Nanobody substitutions against lancelet Hypp8517

The target is Hypp8517, a protein from the lancelet Branchiostoma lanceolatum, possibly represented here by a single domain. The site is a helical stretch of mixed hydrophobic and charged residues, together with nearby loops and a strand.

Target sequence: MTEPGRPTPPGGFTDPANYHITDFRQVEALFSCVKLKGEVEKLIYDGKTFQIYHPISYQSQVVNGKNYKSLVYVVGARSAIGAYVEMTAYYSLDPTMMPVLLNAEWLGEALTQRTEK

Starting nanobody: QVQLVESGGGPVEAGGSLRLSCAASGRTEDRPIMAWFRQAPGKEREFLSVLVWDVGFASIADSVKGRFTMSRDPAKITVYLQMNGLKPEDTAVYYCAATGIPYEERIQRPDGYDDWGQGTQVTVSS

A model of the two together, with the target as the first chain:
């Protein structure tokens, strides 16, 4: 589909893009998603480790820098039931600063029959 | 602090294929972003591709999309550049590069990278 509901104004998030799309903006989003895994675990998983942490898609927002909001499929260490997490990272204009986790939240368990997958 | 060693270059006929390798050693955990560049005689270094090590996703420059792909082998701590449909204008020294934090405005520029290999020559004959 071309552009129904496409975000246009500054400060809005873009439509989701799958991490399979290869352009250089994916590199910033993907880096922030993967490198902040530990911070996500501290914030919403009591510092425990996700055994699966699979980036699905992301949205971006132009601010003074960029925000990247990623949808992540996760599975805990002792659970076969996966869940979805949304995390938001801030990418500073200062090239010496690591991305910063702004928020993370559970979106809910993947229903086991949430589609074949 | 990462050492990068390219290999796999050499002469090849037009239309042929080559796979370049870049083996990394040292503090590779500090350099999760790896890229390929090339430099033809008398020209500036040209960005070709970039890869995020932790997951192996790669982005390819439009000028070579469809012909070149980038990948990695975590067991060998190595990234690859697969080059198909080679043309005489692909003749260049090919460089591997690495950095710690990627930025959109710097990812396609040589000054966005901290460590560089010495390069490997690719020569495509007509």
């Amino acid at each position: 589909m071309t552009e129904p509901g496409r975000p246009t104004p500054p400060g809005g998030f873009t439509d989701p893009a799958n991490y399979h799309i290869t352009d250089f903006r994916q590199v910033e989003a993907l880096f922030s998603c993967v490198k902040l895994k530990g911070e996500v675990e501290k914030l919403i998983y009591d510092g425990k480790t996700f055994q699966i942490y699979h980036p699905i898609s992301y949205q971006s927002q132009v601010v003074n820098g960029k925000n990247y909001k990623s949808l992540v499929y996760v599975v805990g260490a002792r659970s076969a039931i996966g869940a979805y997490v949304e995390m938001t990272a801030y990418y500073s204009l200062d090239p010496t600063m690591m991305p910063v986790l702004l928020n993370a939240e559970w979106l809910g368990e993947a229903l086991t029959q949430r589609t074949e997958k | 602090q990462v050492q990068l060693v390219e290999s796999g270059g050499g002469p090849v006929e037009a239309g042929g294929s080559l796979r370049l390798s870049c083996a990394a050693s040292g503090r590779t955990e500090d350099r999760p972003i790896m890229a390929w560049f090339r430099q033809a005689p008398g020209k500036e270094r040209e960005f070709l591709s970039v890869l995020v090590w932790d997951v192996g996703f790669a982005s390819i420059a439009d000028s070579v999309k469809g012909r070149f792909t980038m990948s990695r082998d975590p067991a060998k701590i190595t990234v690859y550049l697969q080059m198909n449909g080679l043309k005489p204008e692909d003749t260049a020294v090919y460089y591997c590069a690495a950095t710690g934090i990627p930025y959109e405005e710097r990812i396609q520029r040589p000054d966005g990278y901290d460590d560089w290999g010495q390069g490997t020559q690719v020569t495509v004959s007509s």

Structures and binding changes alike come from computer prediction, not laboratory measurement. Numbering is sequential along each chain and follows no antibody scheme. Residues belong to the binder unless identified as the target's. Each trial alters the reference, meaning the best design so far, and is compared with it.

1. In CDR2, V52 touches target L30. In CDR3, Y103 lies against target Y91 and P95 and hydrogen-bonds to the backbone of target S92 and D94. Is there any binding benefit from V52I with Y103H? Prediction: Yes, a predicted benefit, and both are carried forward. I52 adds target V27 and F31, while H103 moves its hydrogen bonding to the backbone of target P95. Isoleucine may cover the hydrophobic helix face better, though either substitution could be responsible.

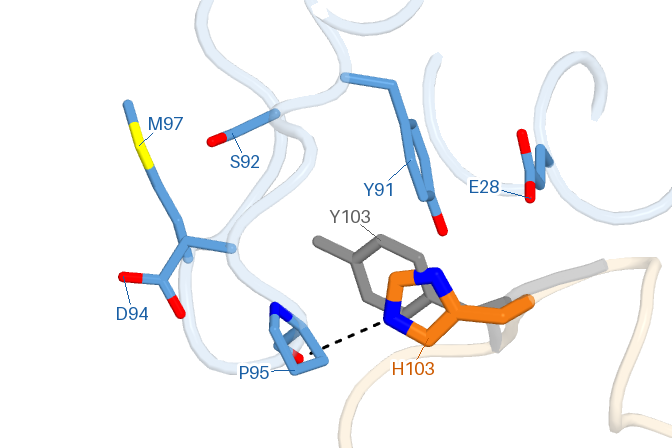
Y103H near target Y91, S92, D94 and P95, with the old side chain gray, the new one orange and target residues blue. In every panel, a dashed line is a polar contact in that particular model; some don't hold up in repeat predictions, and the text doesn't count them.

2. D54 in CDR2 forms a salt bridge with target K35. In CDR3, I101 touches target Y91, T96 and M98, and Q108 touches target F24. How is binding affected by D54E, I101P and Q108D? Prediction: Positively, and all three join the reference. E54 loses the bridge, P101 lies along target T96, M97 and M98, and D108 stays on target F24, now joined by binder F47 and V50. Proline may shape CDR3 to fit the target loop, but its contribution is not isolated.

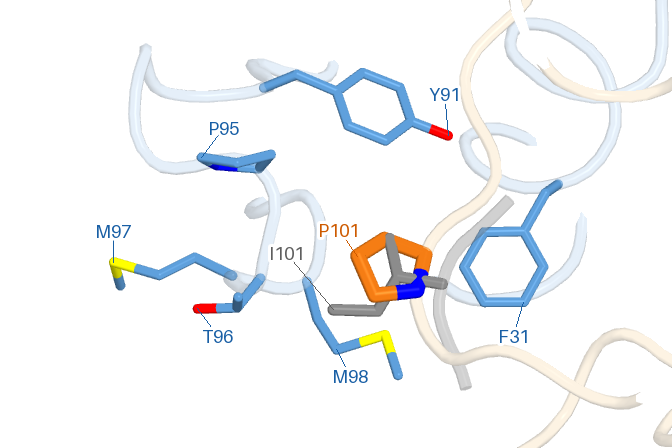
I101P beside target T96, M97 and M98.

3. I33 in CDR1 touches target F31, F57 in CDR2 touches target I21 and L30, and I107 in CDR3 touches target F24 and V27. Is the I33Y, F57Y, I107L variant worth synthesizing for tighter binding? Prediction: No, it is expected to bind far worse. The nanobody cannot be placed reliably, so contacts offer no explanation. Added hydroxyls and altered shapes may suit this hydrophobic surface poorly.

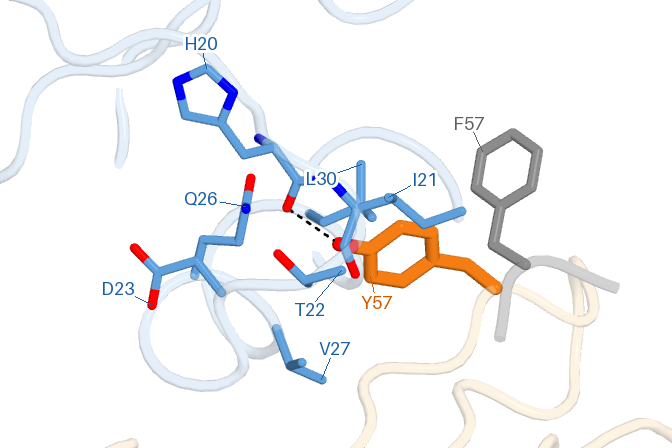
F57Y with target I21, V27 and L30.

4. F57 rests on target I21 and L30. E104 in CDR3 forms a salt bridge with target K66 but sits against the like-charged target E28. Do F57I and E104A enhance binding? Prediction: Yes, modelled binding improves, and both are kept. I57 retains the same partners, while A104 touches target E28 and hydrogen-bonds to it through the binder backbone. Relief of charge repulsion plausibly outweighs the lost bridge, although I57 may also contribute.

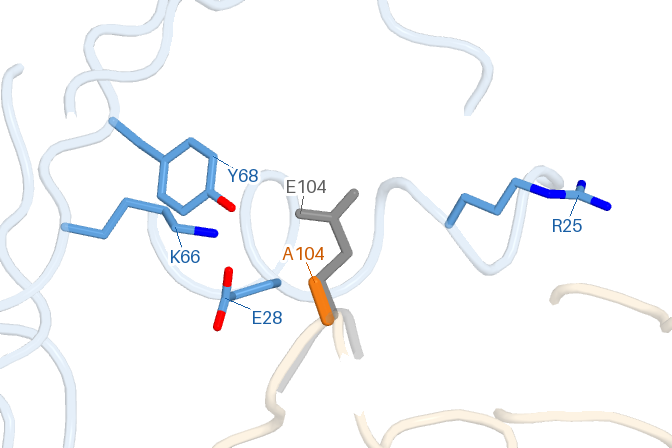
E104A near target R25, E28 and K66.

5. I33 touches target F31. S59 in CDR2 nestles against target T22, D23 and F24, hydrogen-bonding to the backbone of the first and last. Does binding benefit from I33F with S59R? Prediction: No, the pair is a large liability. F33 adds target V27 and R59 bonds to target H20 and Q26 instead, while binder P102 loses target V27 and F31. The extra bulk may push CDR3 off the helix.

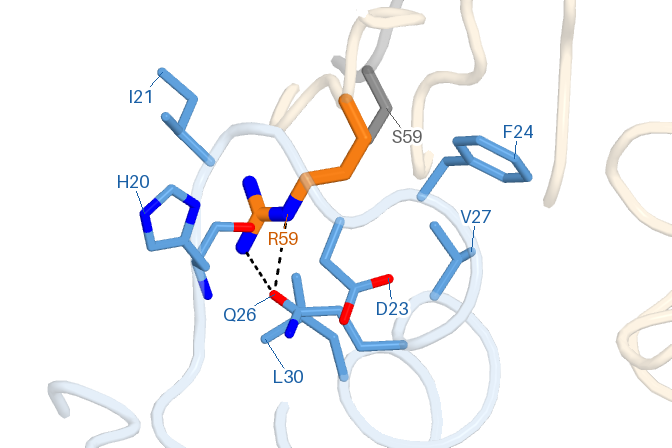
S59R among target H20, D23, F24 and Q26.

6. P101 lines target T96, M97 and M98, and D108 touches target F24. What do P101I and D108R do to binding? Prediction: They weaken it greatly. R108 keeps its partner, but I101 misses target M97, binder P32 loses target M98, and S59 loses its bond to target T22. Lost loop rigidity or the reversed charge could be responsible.

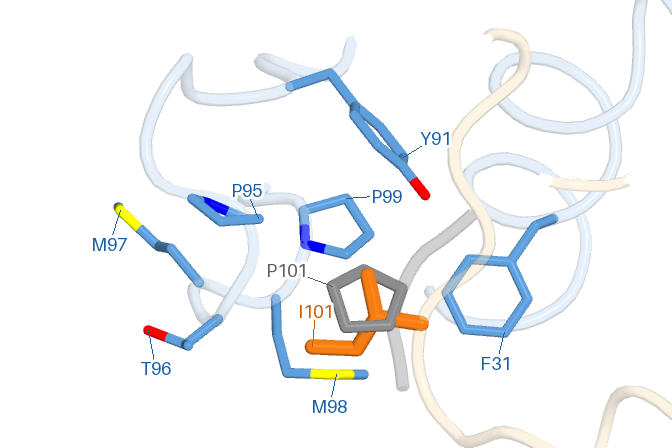
P101I beside target T96, M97 and M98.

7. S59 bonds to the backbone of target T22 and F24, and I107 covers target F24 and V27. Is S59R with I107G worth making for a tighter complex? Prediction: No, computed binding is far worse. The nanobody shifts, R59 touches only target F24, and G107 has no stable partner. Arginine probably fits poorly where serine sat, and glycine removes a hydrophobic side chain.

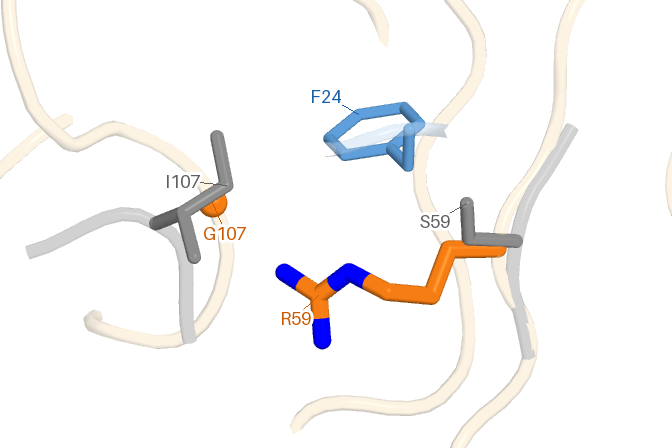
S59R and I107G near target F24, with the old binder laid onto the new pose.

8. I52 spans target V27, L30, F31 and V34, and D108 meets target F24. Does the I52S, D108Q variant enhance binding? Prediction: No, it sharply reduces predicted binding. S52 only grazes target F31, while Q108 stays on target F24. Since earlier references carry Q108, lost hydrophobic coverage at 52 is the likelier cause.

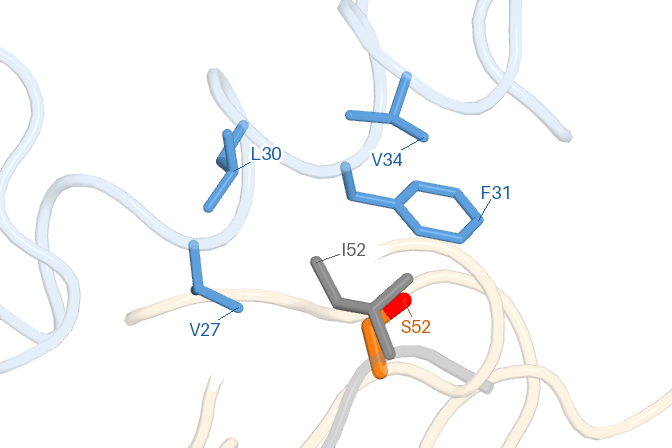
I52S facing target V27, L30, F31 and V34.

9. P101 rests on target T96, M97 and M98, whereas P110, also in CDR3, has no consistent target contact. Is anything gained from P101S with P110V? Prediction: Nothing, as they are a major liability. S101 merely brushes the target loop, and V110 finds no lasting partner. Removing both prolines may loosen CDR3.

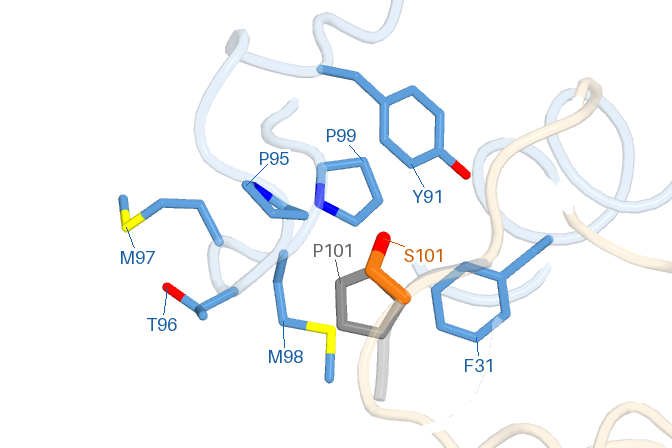
P101S near target Y91 and the target loop from P95 to P99.

10. P32 in CDR1 touches target F31 and M98, and D108 touches target F24. How does binding respond to P32K and D108E? Prediction: Very negatively. E108 keeps its contact, but K32 settles on nothing, and the salt bridge from framework D62 to target R25 disappears. A flexible, charged lysine is probably a poor replacement for proline between hydrophobic residues.

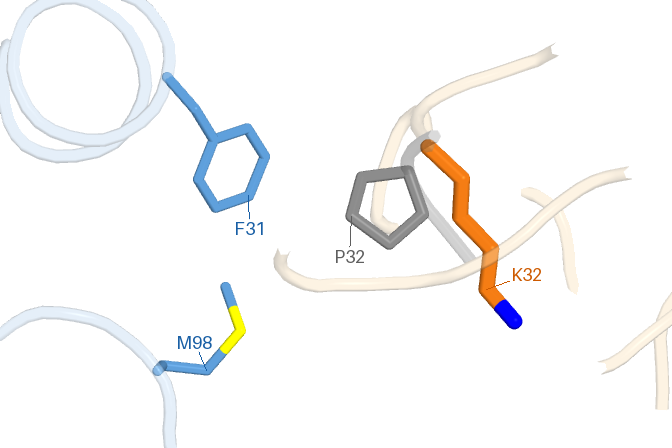
P32K with target F31 and M98.

11. P101 lies along target T96, M97 and M98, and A104 sits against target E28. Is P101N with A104E worth synthesizing for higher affinity? Prediction: No, expected affinity is far lower. N101 hydrogen-bonds to target Y91 and the backbone of target P95 and M97, and E104 regains the bridge to target K66. These gains apparently cannot offset renewed repulsion from target E28, the loss of proline, or both.

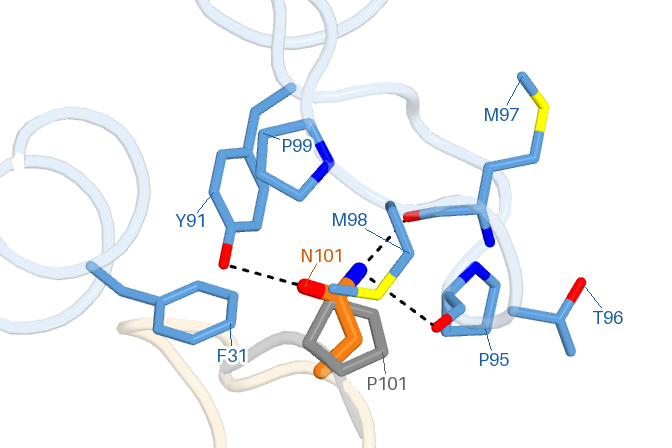
P101N beside target Y91, P95, M97 and M98.

12. P32 contacts target F31 and M98, and A104 contacts target E28. Do P32G and A104F strengthen binding? Prediction: No, they reduce it. G32 scarcely reaches target F31. F104 keeps alanine's contacts, but binder H103 loses its bond to target P95. Lost packing at 32 or added bulk at 104 could explain the decline.

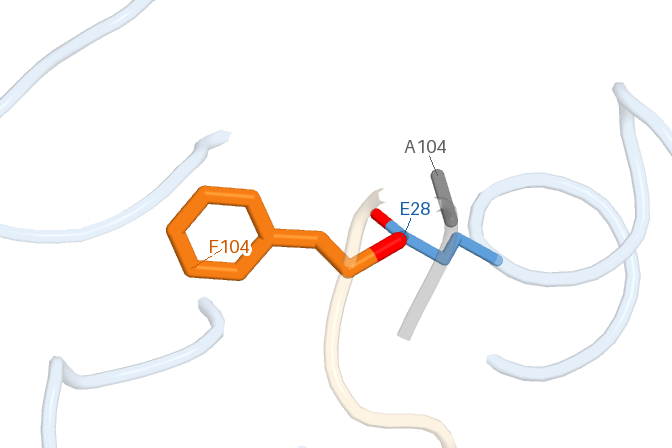
A104F next to target E28.

13. G100 in CDR3 lightly brushes target M98, and the A104 backbone bonds to target E28. Is there any benefit from G100K with A104R? Prediction: None, and the computed penalty is large. K100 only skims target P95 and T96, while R104 touches target E28 with neither the backbone bond nor a salt bridge. The long side chains may disturb how CDR3 sits.

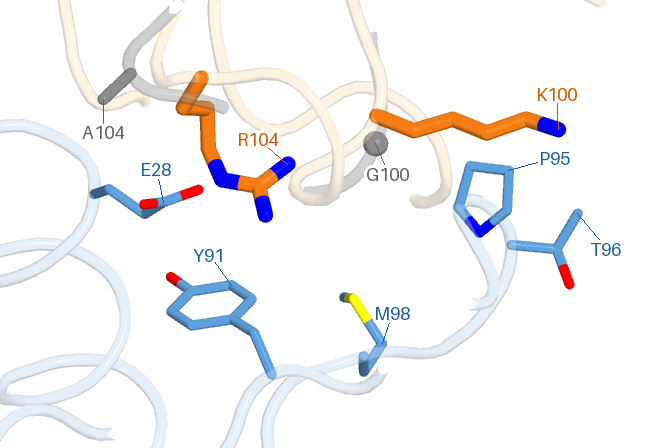
A104R and G100K with target E28, P95, T96 and M98.

14. P102 in CDR3 presses on target V27, E28 and F31, A104 on target E28, and D108 on target F24. How is binding affected by P102M, A104N and D108W? Prediction: Negatively, by a wide margin. No dependable arrangement of the complex emerges, so the cause is unclear, though crowding by three larger side chains is plausible.

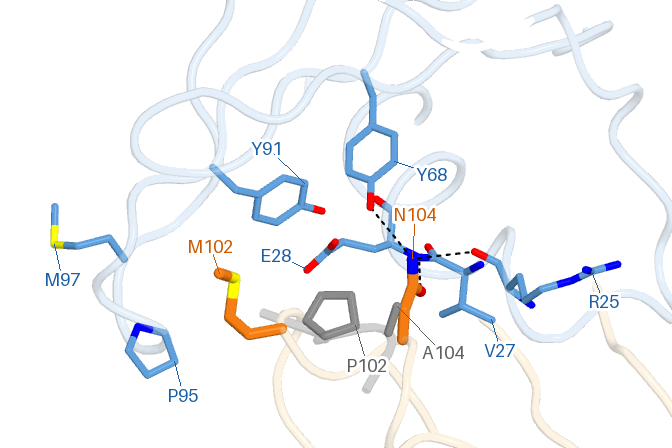
P102M and A104N with target R25, V27, E28 and Y91.

15. P101 contacts target T96, M97 and M98, and I107 contacts target F24 and V27. Does P101W with I107F merit synthesis as a tighter binder? Prediction: No, it is expected to bind much worse. The nanobody docks differently, with W101 on target L30, F31, V34 and K35, and F107 on target I21. The original arrangement may lack room for these rings.

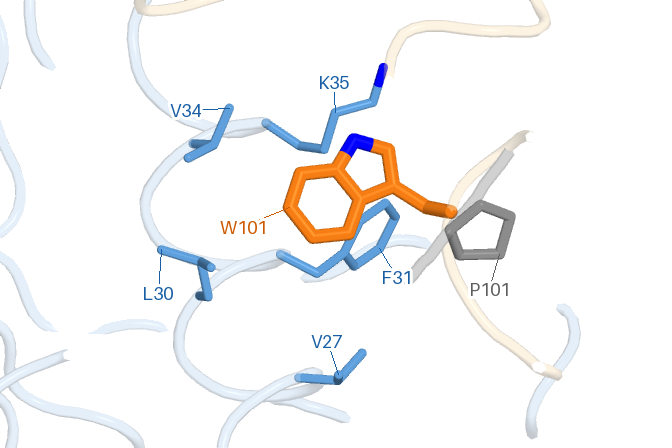
P101W near target L30, F31, V34 and K35, with the old binder laid onto the new pose.

16. I57 touches target I21 and L30, and P102 touches target V27, E28 and F31. Does the I57V, P102N variant enhance binding? Prediction: No, modelled binding falls steeply. V57 hardly reaches target I21, and N102 leaves the helix for target Y91, D94 and P95. Both substitutions give up hydrophobic contact, which probably accounts for the loss.

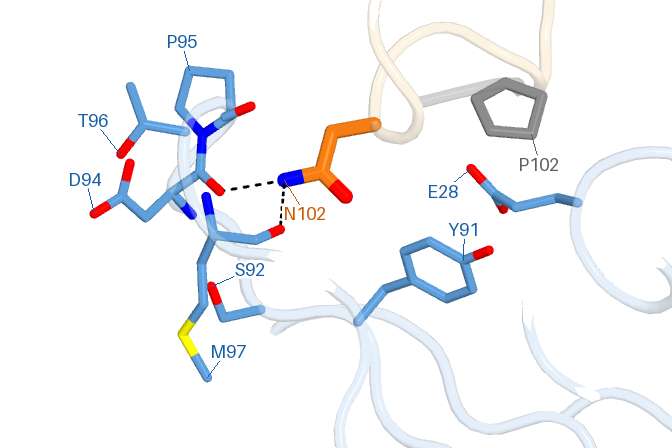
P102N near target Y91, D94 and P95, with the old binder laid onto the new pose.

The best design overall comes from trial 4 and carries V52I, D54E, F57I, I101P, Y103H, E104A and Q108D. It is predicted to bind far better than the starting nanobody, with a confidently modelled interface.

Final sequence: QVQLVESGGGPVEAGGSLRLSCAASGRTEDRPIMAWFRQAPGKEREFLSVLIWEVGIASIADSVKGRFTMSRDPAKITVYLQMNGLKPEDTAVYYCAATGPPHAERIDRPDGYDDWGQGTQVTVSS

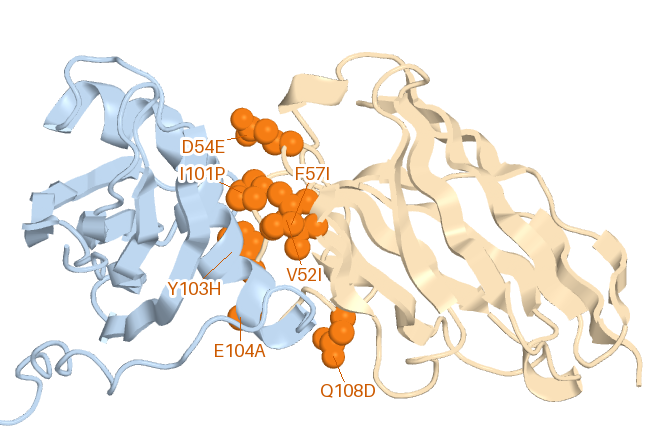
The whole final complex, with the target pale blue, the binder pale orange and side chains that differ from the start as orange spheres.

Because substitutions always come in groups here, preferences at single positions are inferences. The predictions favor compact hydrophobic side chains over target I21, F24, V27, L30, F31 and V34: isoleucine at binder positions 33, 52, 57 and 107, and proline at 32 and 102, supported by binder F47, V50 and V55. They also favor proline at 101 and histidine at 103 along the target loop from P95 to M98, serine at 59 for bonding to the target backbone, and small, neutral alanine at 104 beside target E28. Binder D108 rests on target F24, and binder D62 pairs with target R25.

The predictions argue against bulky replacements at 33, 59, 101 and 104, an acid beside target E28, and polar residues or glycine in place of the hydrophobic contacts. Extra polar bonds are no assurance of improvement: the salt bridge from binder E54 to target K35 appears repeatedly in variants predicted to bind worse.